# Designing a minibinder for a DUF6883 protein

The target is a DUF6883 domain-containing protein from Cytophagales.

Target sequence: MPGRENAIVEDSKIAGYLLNLQHPDGRSKAGFFLRAGFGLGQAEEFRELLLRQAMWHQVSKTEQTKFGTKYIIDGIVETPHHFSFNLRTVWMLGADSEQPKLVTAYPLTP

Starting binder: QELSPELKRQFGAFFIDVMQRGDPAAERLLDEFLAYLDRMKREGGSVEEIERYFDRIMERYRALQ

Backbone model:
Amino acid sequence: MPGRENAIVEDSKIAGYLLNLQHPDGRSKAGFFLRAGFGLGQAEEFRELLLRQAMWHQVSKTEQTKFGTKYIIDGIVETPHHFSFNLRTVWMLGADSEQPKLVTAYPLTP
Amino acid sequence: QELSPELKRQFGAFFIDVMQRGDPAAERLLDEFLAYLDRMKREGGSVEEIERYFDRIMERYRALQ
């Protein structure tokens, strides 16, 4: 992924979406990640897990959009509860940006 | 003793299946298993004990289907 070393996970994406049980579109994801052991007290561990996906895993798919390029990265992760599963992360690199930003994350079915 | 990669994958598969199903009974069973794992982490339970407990969890889970 171009700019992977500059990838960012915004605070609002973590606390406001992926770990937010009150977010209408992210609630099921939050239920999953909280049960996986990523409470708000583990937000930095969760951020690091997501950034390691961007840094160390191959791009599985790309998608061109009117806002830039989406990069889909799949990789096996281990959670604090010692579960392992294939995690998909979706990153957006804007047309004039060198910094991919996390769009979403969710587990893939085995 | 460390949990095997295969056992961790089986835990993950169960976890994902429960969350995709969205059944409150299945979610309560998952929460029971997570509480058990936290207790074993504090008390130093063996891998064999954890595997046997997981087998019982899976029997109960299959009965919900």

Every structure and binding outcome here is computed, not measured.

## 1. F15W and E27K

Predicted engagement of the target by the F15W/E27K variant wanes sharply. Binder Phe15 originally lies against target Phe32, Arg35, Ala36 and Phe83, while Glu27 forms a salt bridge with Arg35. The variant cannot be placed reliably. Tryptophan may crowd this patch, and lysine may repel the arginine.

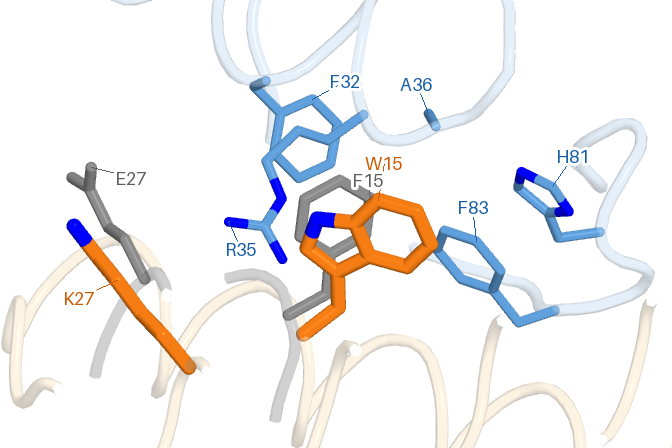
F15W and E27K beside target Phe32, Arg35 and Phe83, with old side chains gray, new ones orange and target residues blue. In every panel, a dashed line is a polar contact in that particular model; the text follows the consensus of the predictions, so the two can differ.

## 2. E27D and L37A

Once E27D and L37A are introduced, the modelled interaction persists essentially unaltered. Binder Asp27 keeps the salt bridge to target Arg35 and adds a backbone hydrogen bond. Ala37 gives up leucine's contact with target Phe83 and only grazes His81. Gains and losses may cancel. The starting binder remains the working design.

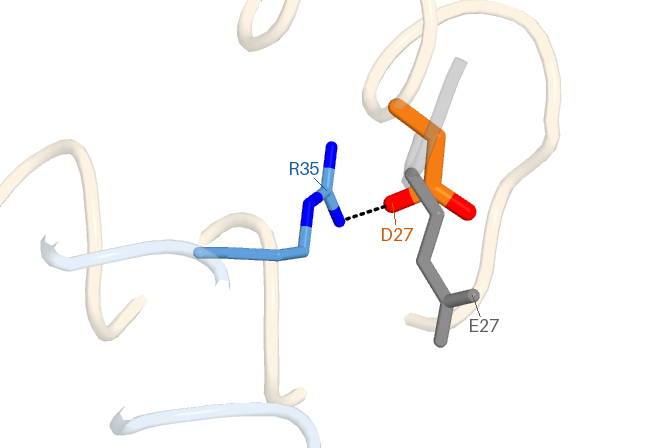
E27D beside target Arg35.

## 3. I16L and K41S

With I16L and K41S, binding drops, per the model. In the binder's first helix, Leu16 retains target Phe32 and Pro107 but loses Phe85 and Pro110, suggesting that side-chain shape matters here. In its second helix, Ser41 loses lysine's faint contact with target Pro80 and His82.

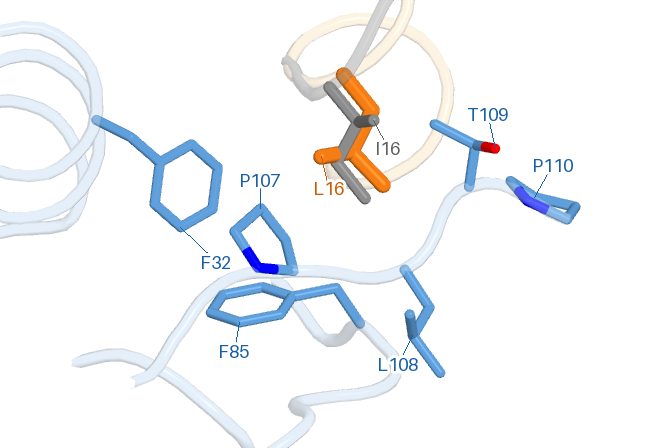
I16L among target Phe32, Phe85, Pro107 and Pro110.

## 4. I16V and K41F

I16V and K41F are expected to strengthen the complex greatly. Binder Val16, branched near the backbone like isoleucine, keeps target Phe32, Phe85 and Pro110, though not Pro107. Phe41 settles against target His82, plausibly because a ring covers histidine better than a flexible lysine does. Binder Ala13 also gains contact with target Pro110. Neither mutation can be credited alone, and both enter the working design.

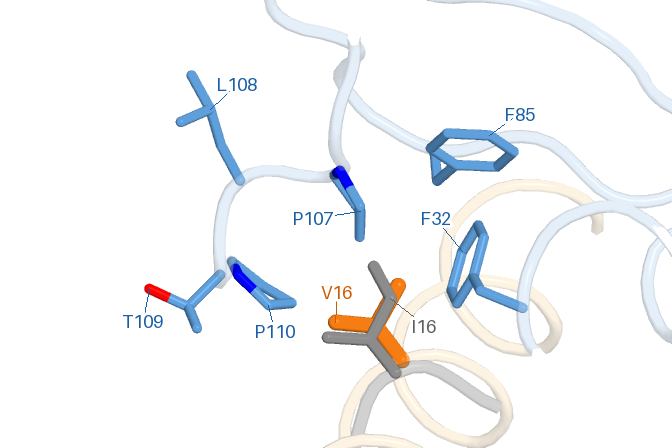
I16V among target Phe32, Phe85, Pro107 and Pro110.

## 5. G12D and L34I

If G12D and L34I are engineered in, the target is predicted to find the binder a far looser partner. Binder Gly12 sits close to the target strand at Phe83 and Ser84, and Leu34 rests against target His81 and Phe83. No dependable binding arrangement emerges. Aspartate may force bulk and charge into a tight space.

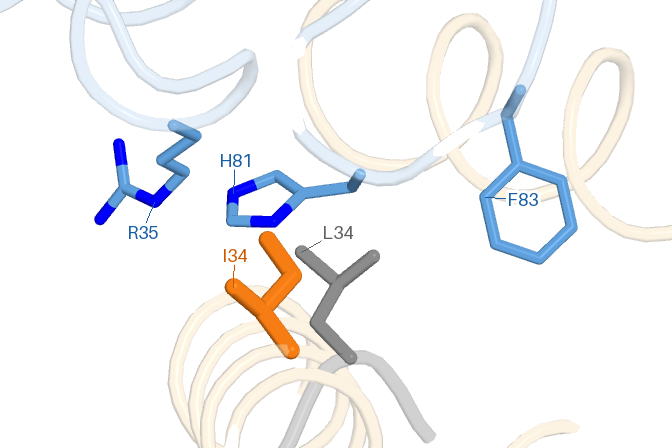
L34I near target Arg35, His81 and Phe83.

## 6. K8N and F41Y

After K8N and F41Y, the computed affinity is much lower. Binder Asn8 keeps the backbone hydrogen bond with target Ser84 and hydrogen-bonds to Glu78 and the His82 backbone, but loses lysine's Glu78 salt bridge and Phe83 contact. Tyr41 stays against His82 and adds a hydrogen bond to the His81 backbone. The new bonds may be poor compensation for the lost charge pair.

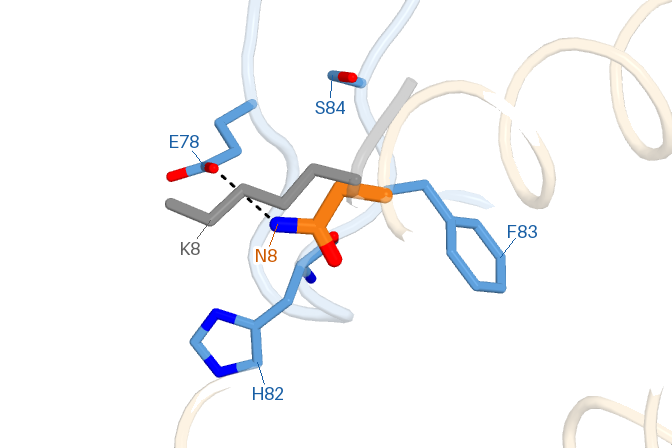
K8N beside target Glu78, His82, Phe83 and Ser84.

## 7. R9Q, F11I, F15V and E27I

Predicted engagement by the R9Q/F11I/F15V/E27I variant intensifies. Binder Ile11 leans on target Phe83, which Phe11 was only brushing. Val15 keeps target Phe32 and Phe83 while releasing Arg35 and Ala36, and binder Met19 gains target Gly31. Gln9 loses the hydrogen bond to target Ser84, and Ile27 loses the Arg35 salt bridge, so neither bond seems essential. Smaller hydrophobic side chains may seat the first helix better. All four mutations join the working design.

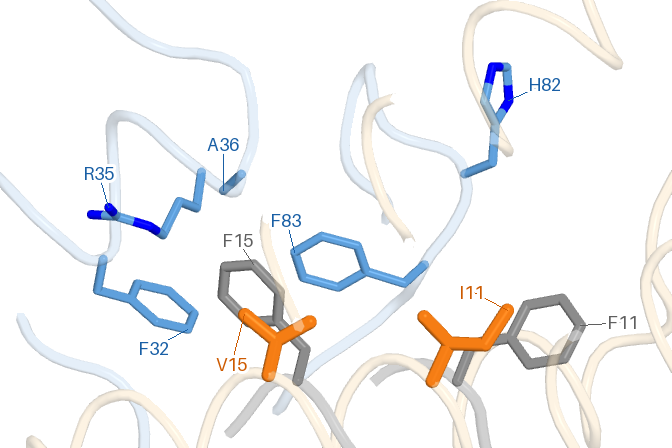
F15V and F11I near target Phe32, Arg35 and Phe83.

## 8. P5E and Q20A

Once P5E and Q20A are introduced, the modelled interaction is about the same. Binder Pro5 has no lasting target contact, whereas Glu5 brings a like charge near target Glu78. Ala20 loses a marginal contact with target Thr109. Both positions seem peripheral, and neither mutation is kept.

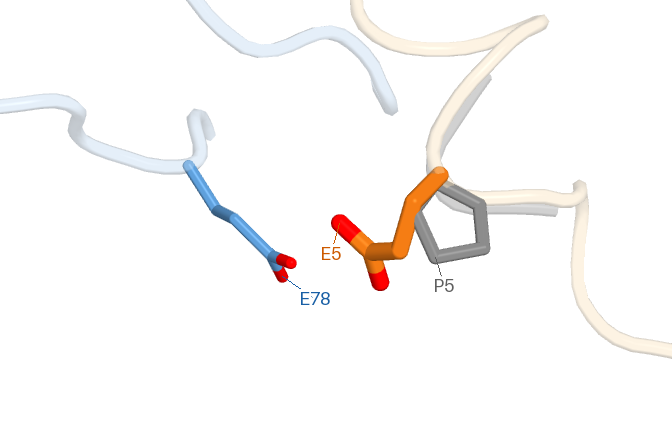
P5E near target Glu78.

## 9. D31G and F41S

With D31G and F41S, binding drops steeply, per the model. Glycine at binder position 31 abolishes a salt bridge to target Arg35 and may also loosen the helix. Ser41 scarcely reaches target His82, which phenylalanine covers. Either loss could be responsible.

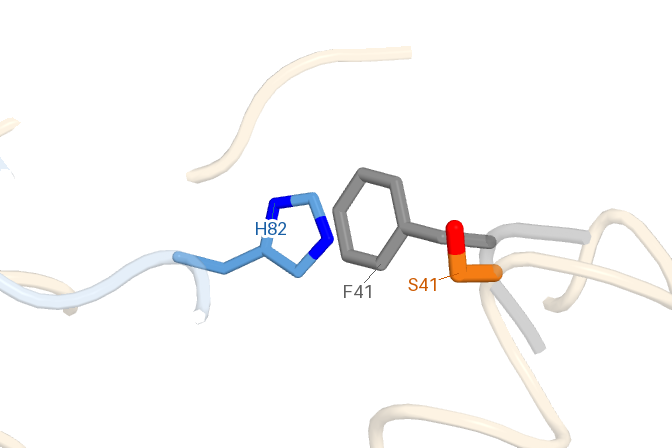
F41S beside target His82.

## 10. Q1M and L37Q

Q1M and L37Q are expected to strengthen the complex. Binder residue 1 has no lasting target contact before or after. Leu37 only skims target His81, whereas Gln37 hydrogen-bonds to its backbone and lies against His82. An amide suits an exposed loop backbone, making L37Q the likelier contributor, although it is not tested alone. The working design takes both mutations.

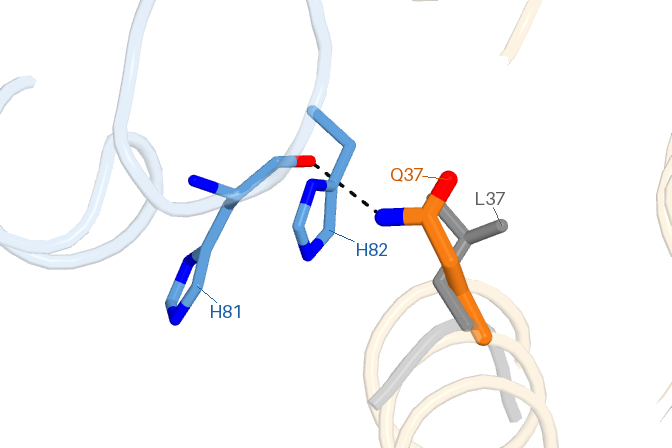
L37Q beside target His81 and His82.

## 11. K8I, G12F, V16I and M19D

If K8I, G12F, V16I and M19D are engineered in, the target should find the binder a far looser partner, according to the prediction. No reliable placement results, so explanations are tentative. Binder Ile8 cannot form a salt bridge with target Glu78, and Phe12 may crowd the strand. Asp19 puts a charge where methionine covers target Gly31, Phe32 and Arg35. Ile16 merely restores the starting residue.

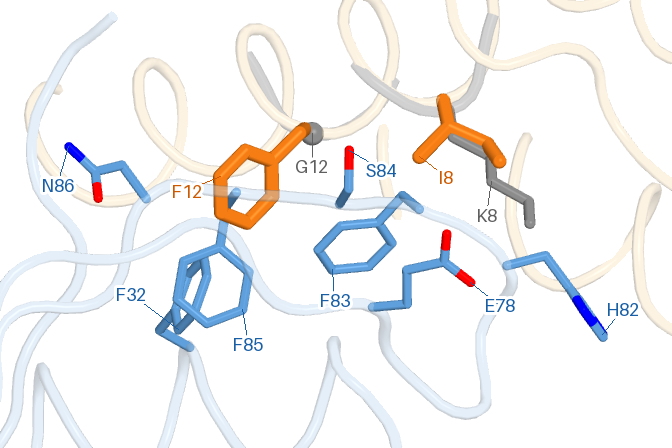
K8I and G12F near target Glu78, Phe83 and Ser84, with the variant laid onto the earlier design's pose.

## 12. K8R and L34R

After K8R and L34R, the predicted affinity is much lower. Binder Arg8 preserves lysine's bonds to target Glu78 and Ser84. Arg34 trades leucine's contact with target Arg35 for a hydrogen bond to the His81 backbone, while binder Gln37 loses its hold on His81 and His82. Arg34 may displace that glutamine, and may be uncomfortable near another arginine.

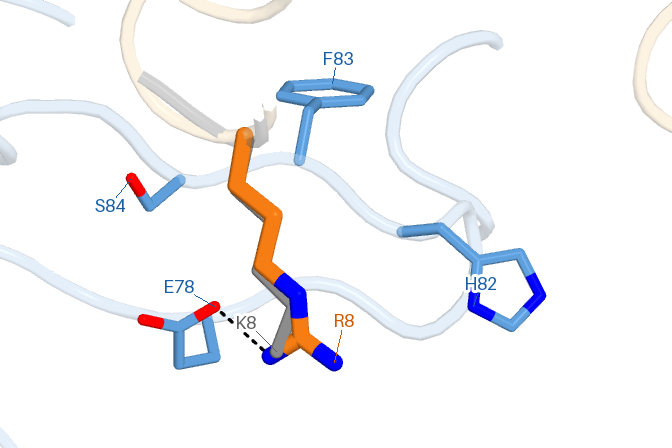
K8R beside target Glu78, His82, Phe83 and Ser84.

## 13. K8N, V15L, V16W and L34Y

Modelled engagement by the K8N/V15L/V16W/L34Y variant wanes sharply. The binder shifts, leaving its Asn8, Trp16 and Tyr34 without lasting target contacts. Leu15 keeps target Phe83 but exchanges Phe32 for Arg35 and Ala36. The larger side chains may not fit the earlier arrangement.

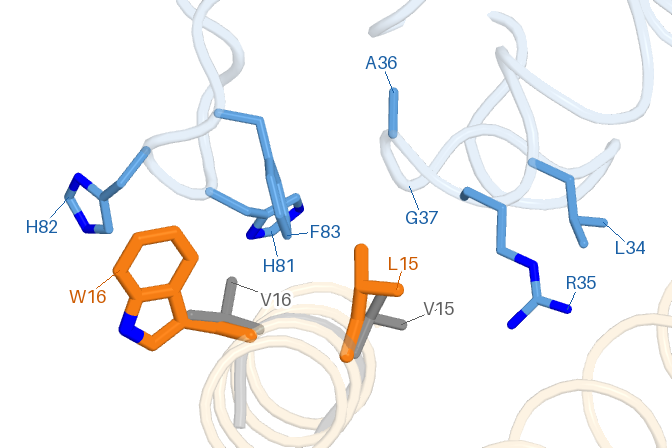
V16W and V15L near target Arg35, Ala36 and Phe83, with the old binder laid onto the new pose.

## 14. I27W and F41K

Once I27W and F41K are introduced, the predicted interaction weakens greatly. Binder Trp27 covers target Gly31 and Arg35, which isoleucine hardly reaches, but binder Met19 leaves those same residues, perhaps pushed aside. Lys41 replaces ring contact with a hydrogen bond to target His82, and binder Gln37 loses its bond to His81.

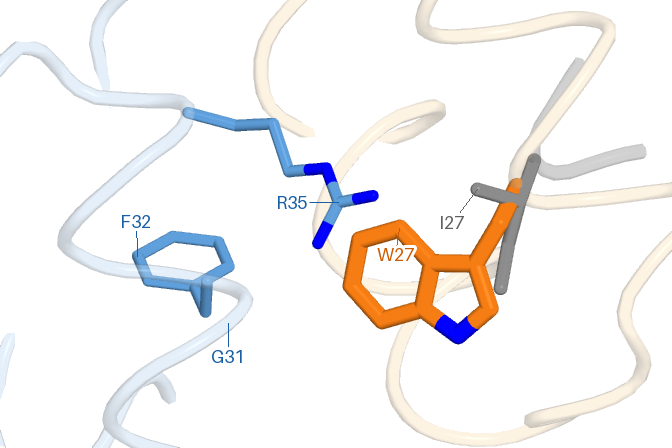
I27W beside target Gly31, Phe32 and Arg35.

## 15. K8R, A13R, L34I and F41K

With K8R, A13R, L34I and F41K, binding drops, per the model. Binder Arg8, Arg13 and Ile34 retain their predecessors' contacts, including target Glu78, Pro110 and Arg35 respectively. Lys41, however, only grazes target His82, and binder Gln37 loses contact with it too. Poorer coverage of this histidine is a plausible cause.

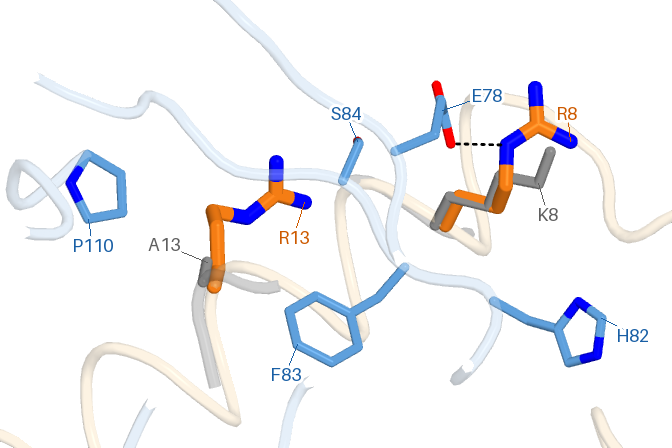
K8R and A13R near target Glu78, Phe83 and Pro110.

## 16. L3K, G12D, V15A and Q37G

L3K, G12D, V15A and Q37G are expected to weaken the complex severely. The variant has no trustworthy placement. Binder Leu3 only brushes target His82, so its replacement may matter least. Ala15 offers target Phe32 and Phe83 less hydrophobic surface, Gly37 lacks the amide that bonds to His81, and Asp12 may again crowd the strand.

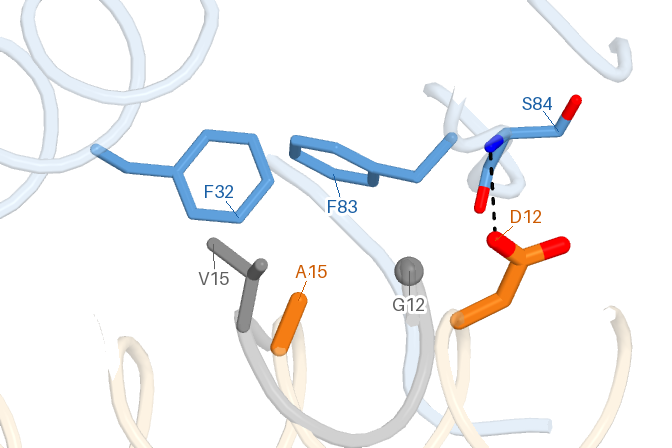
V15A and G12D near target Phe32, Phe83 and Ser84.

## 17. G12W and Q20S

If G12W and Q20S are engineered in, the target is predicted to find the binder a far looser partner. Binder Trp12 spreads over target Ile76, Phe85, Asn86 and Leu108 through Pro110, hydrogen-bonding to the Leu108 backbone. Yet the backbone bond between binder Lys8 and target Ser84 disappears, suggesting that the ring wedges the helix off the strand. Ser20 swaps a faint contact with target Thr109 for one with Ser28.

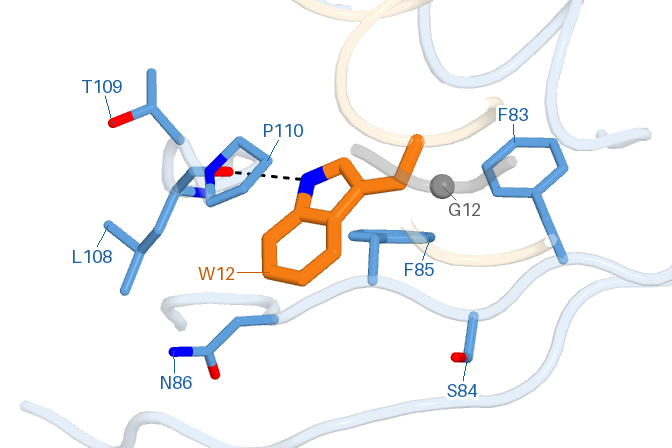
G12W among target Phe83, Ser84, Phe85 and Leu108 through Pro110.

## What the target wants

The best design is the working design from trial 10, carrying Q1M, R9Q, F11I, F15V, I16V, E27I, L37Q and K41F. It has a confidently modelled interface and is predicted to bind far better than the starting binder.

Final binder: MELSPELKQQIGAFVVDVMQRGDPAAIRLLDEFLAYQDRMFREGGSVEEIERYFDRIMERYRALQ

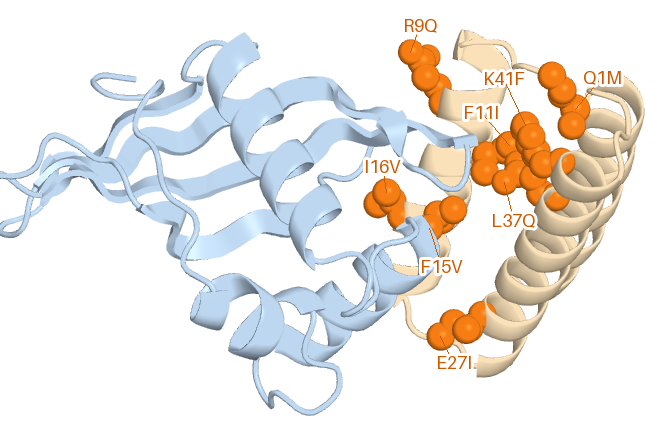
The final complex, with the target pale blue, the binder pale orange and side chains that differ from the start shown as orange spheres.

On the binder's first helix, the predictions favor compact hydrophobic residues, Ile11, Val15 and Val16, against the target surface formed by Phe83, Phe32 and Pro107, with Met19 covering target Gly31, Phe32 and Arg35. They favor Lys8, which pairs with target Glu78 and bonds backbone to backbone with Ser84, and they favor glycine at binder position 12, beside that strand.

On the second helix, they favor Asp31 and Leu34 to meet the charge and the hydrocarbon stem of target Arg35, Gln37 to hydrogen-bond to the His81 backbone, and Phe41 to cover His82.

The predictions disfavor variants that add a side chain at binder position 12, place tryptophan at 15, 16 or 27, remove the charge at 8 or 31, or put serine or lysine at 41. These preferences are inferred from mutations made in combination, and they suggest that added contacts help little when they displace the ones holding the binder in position.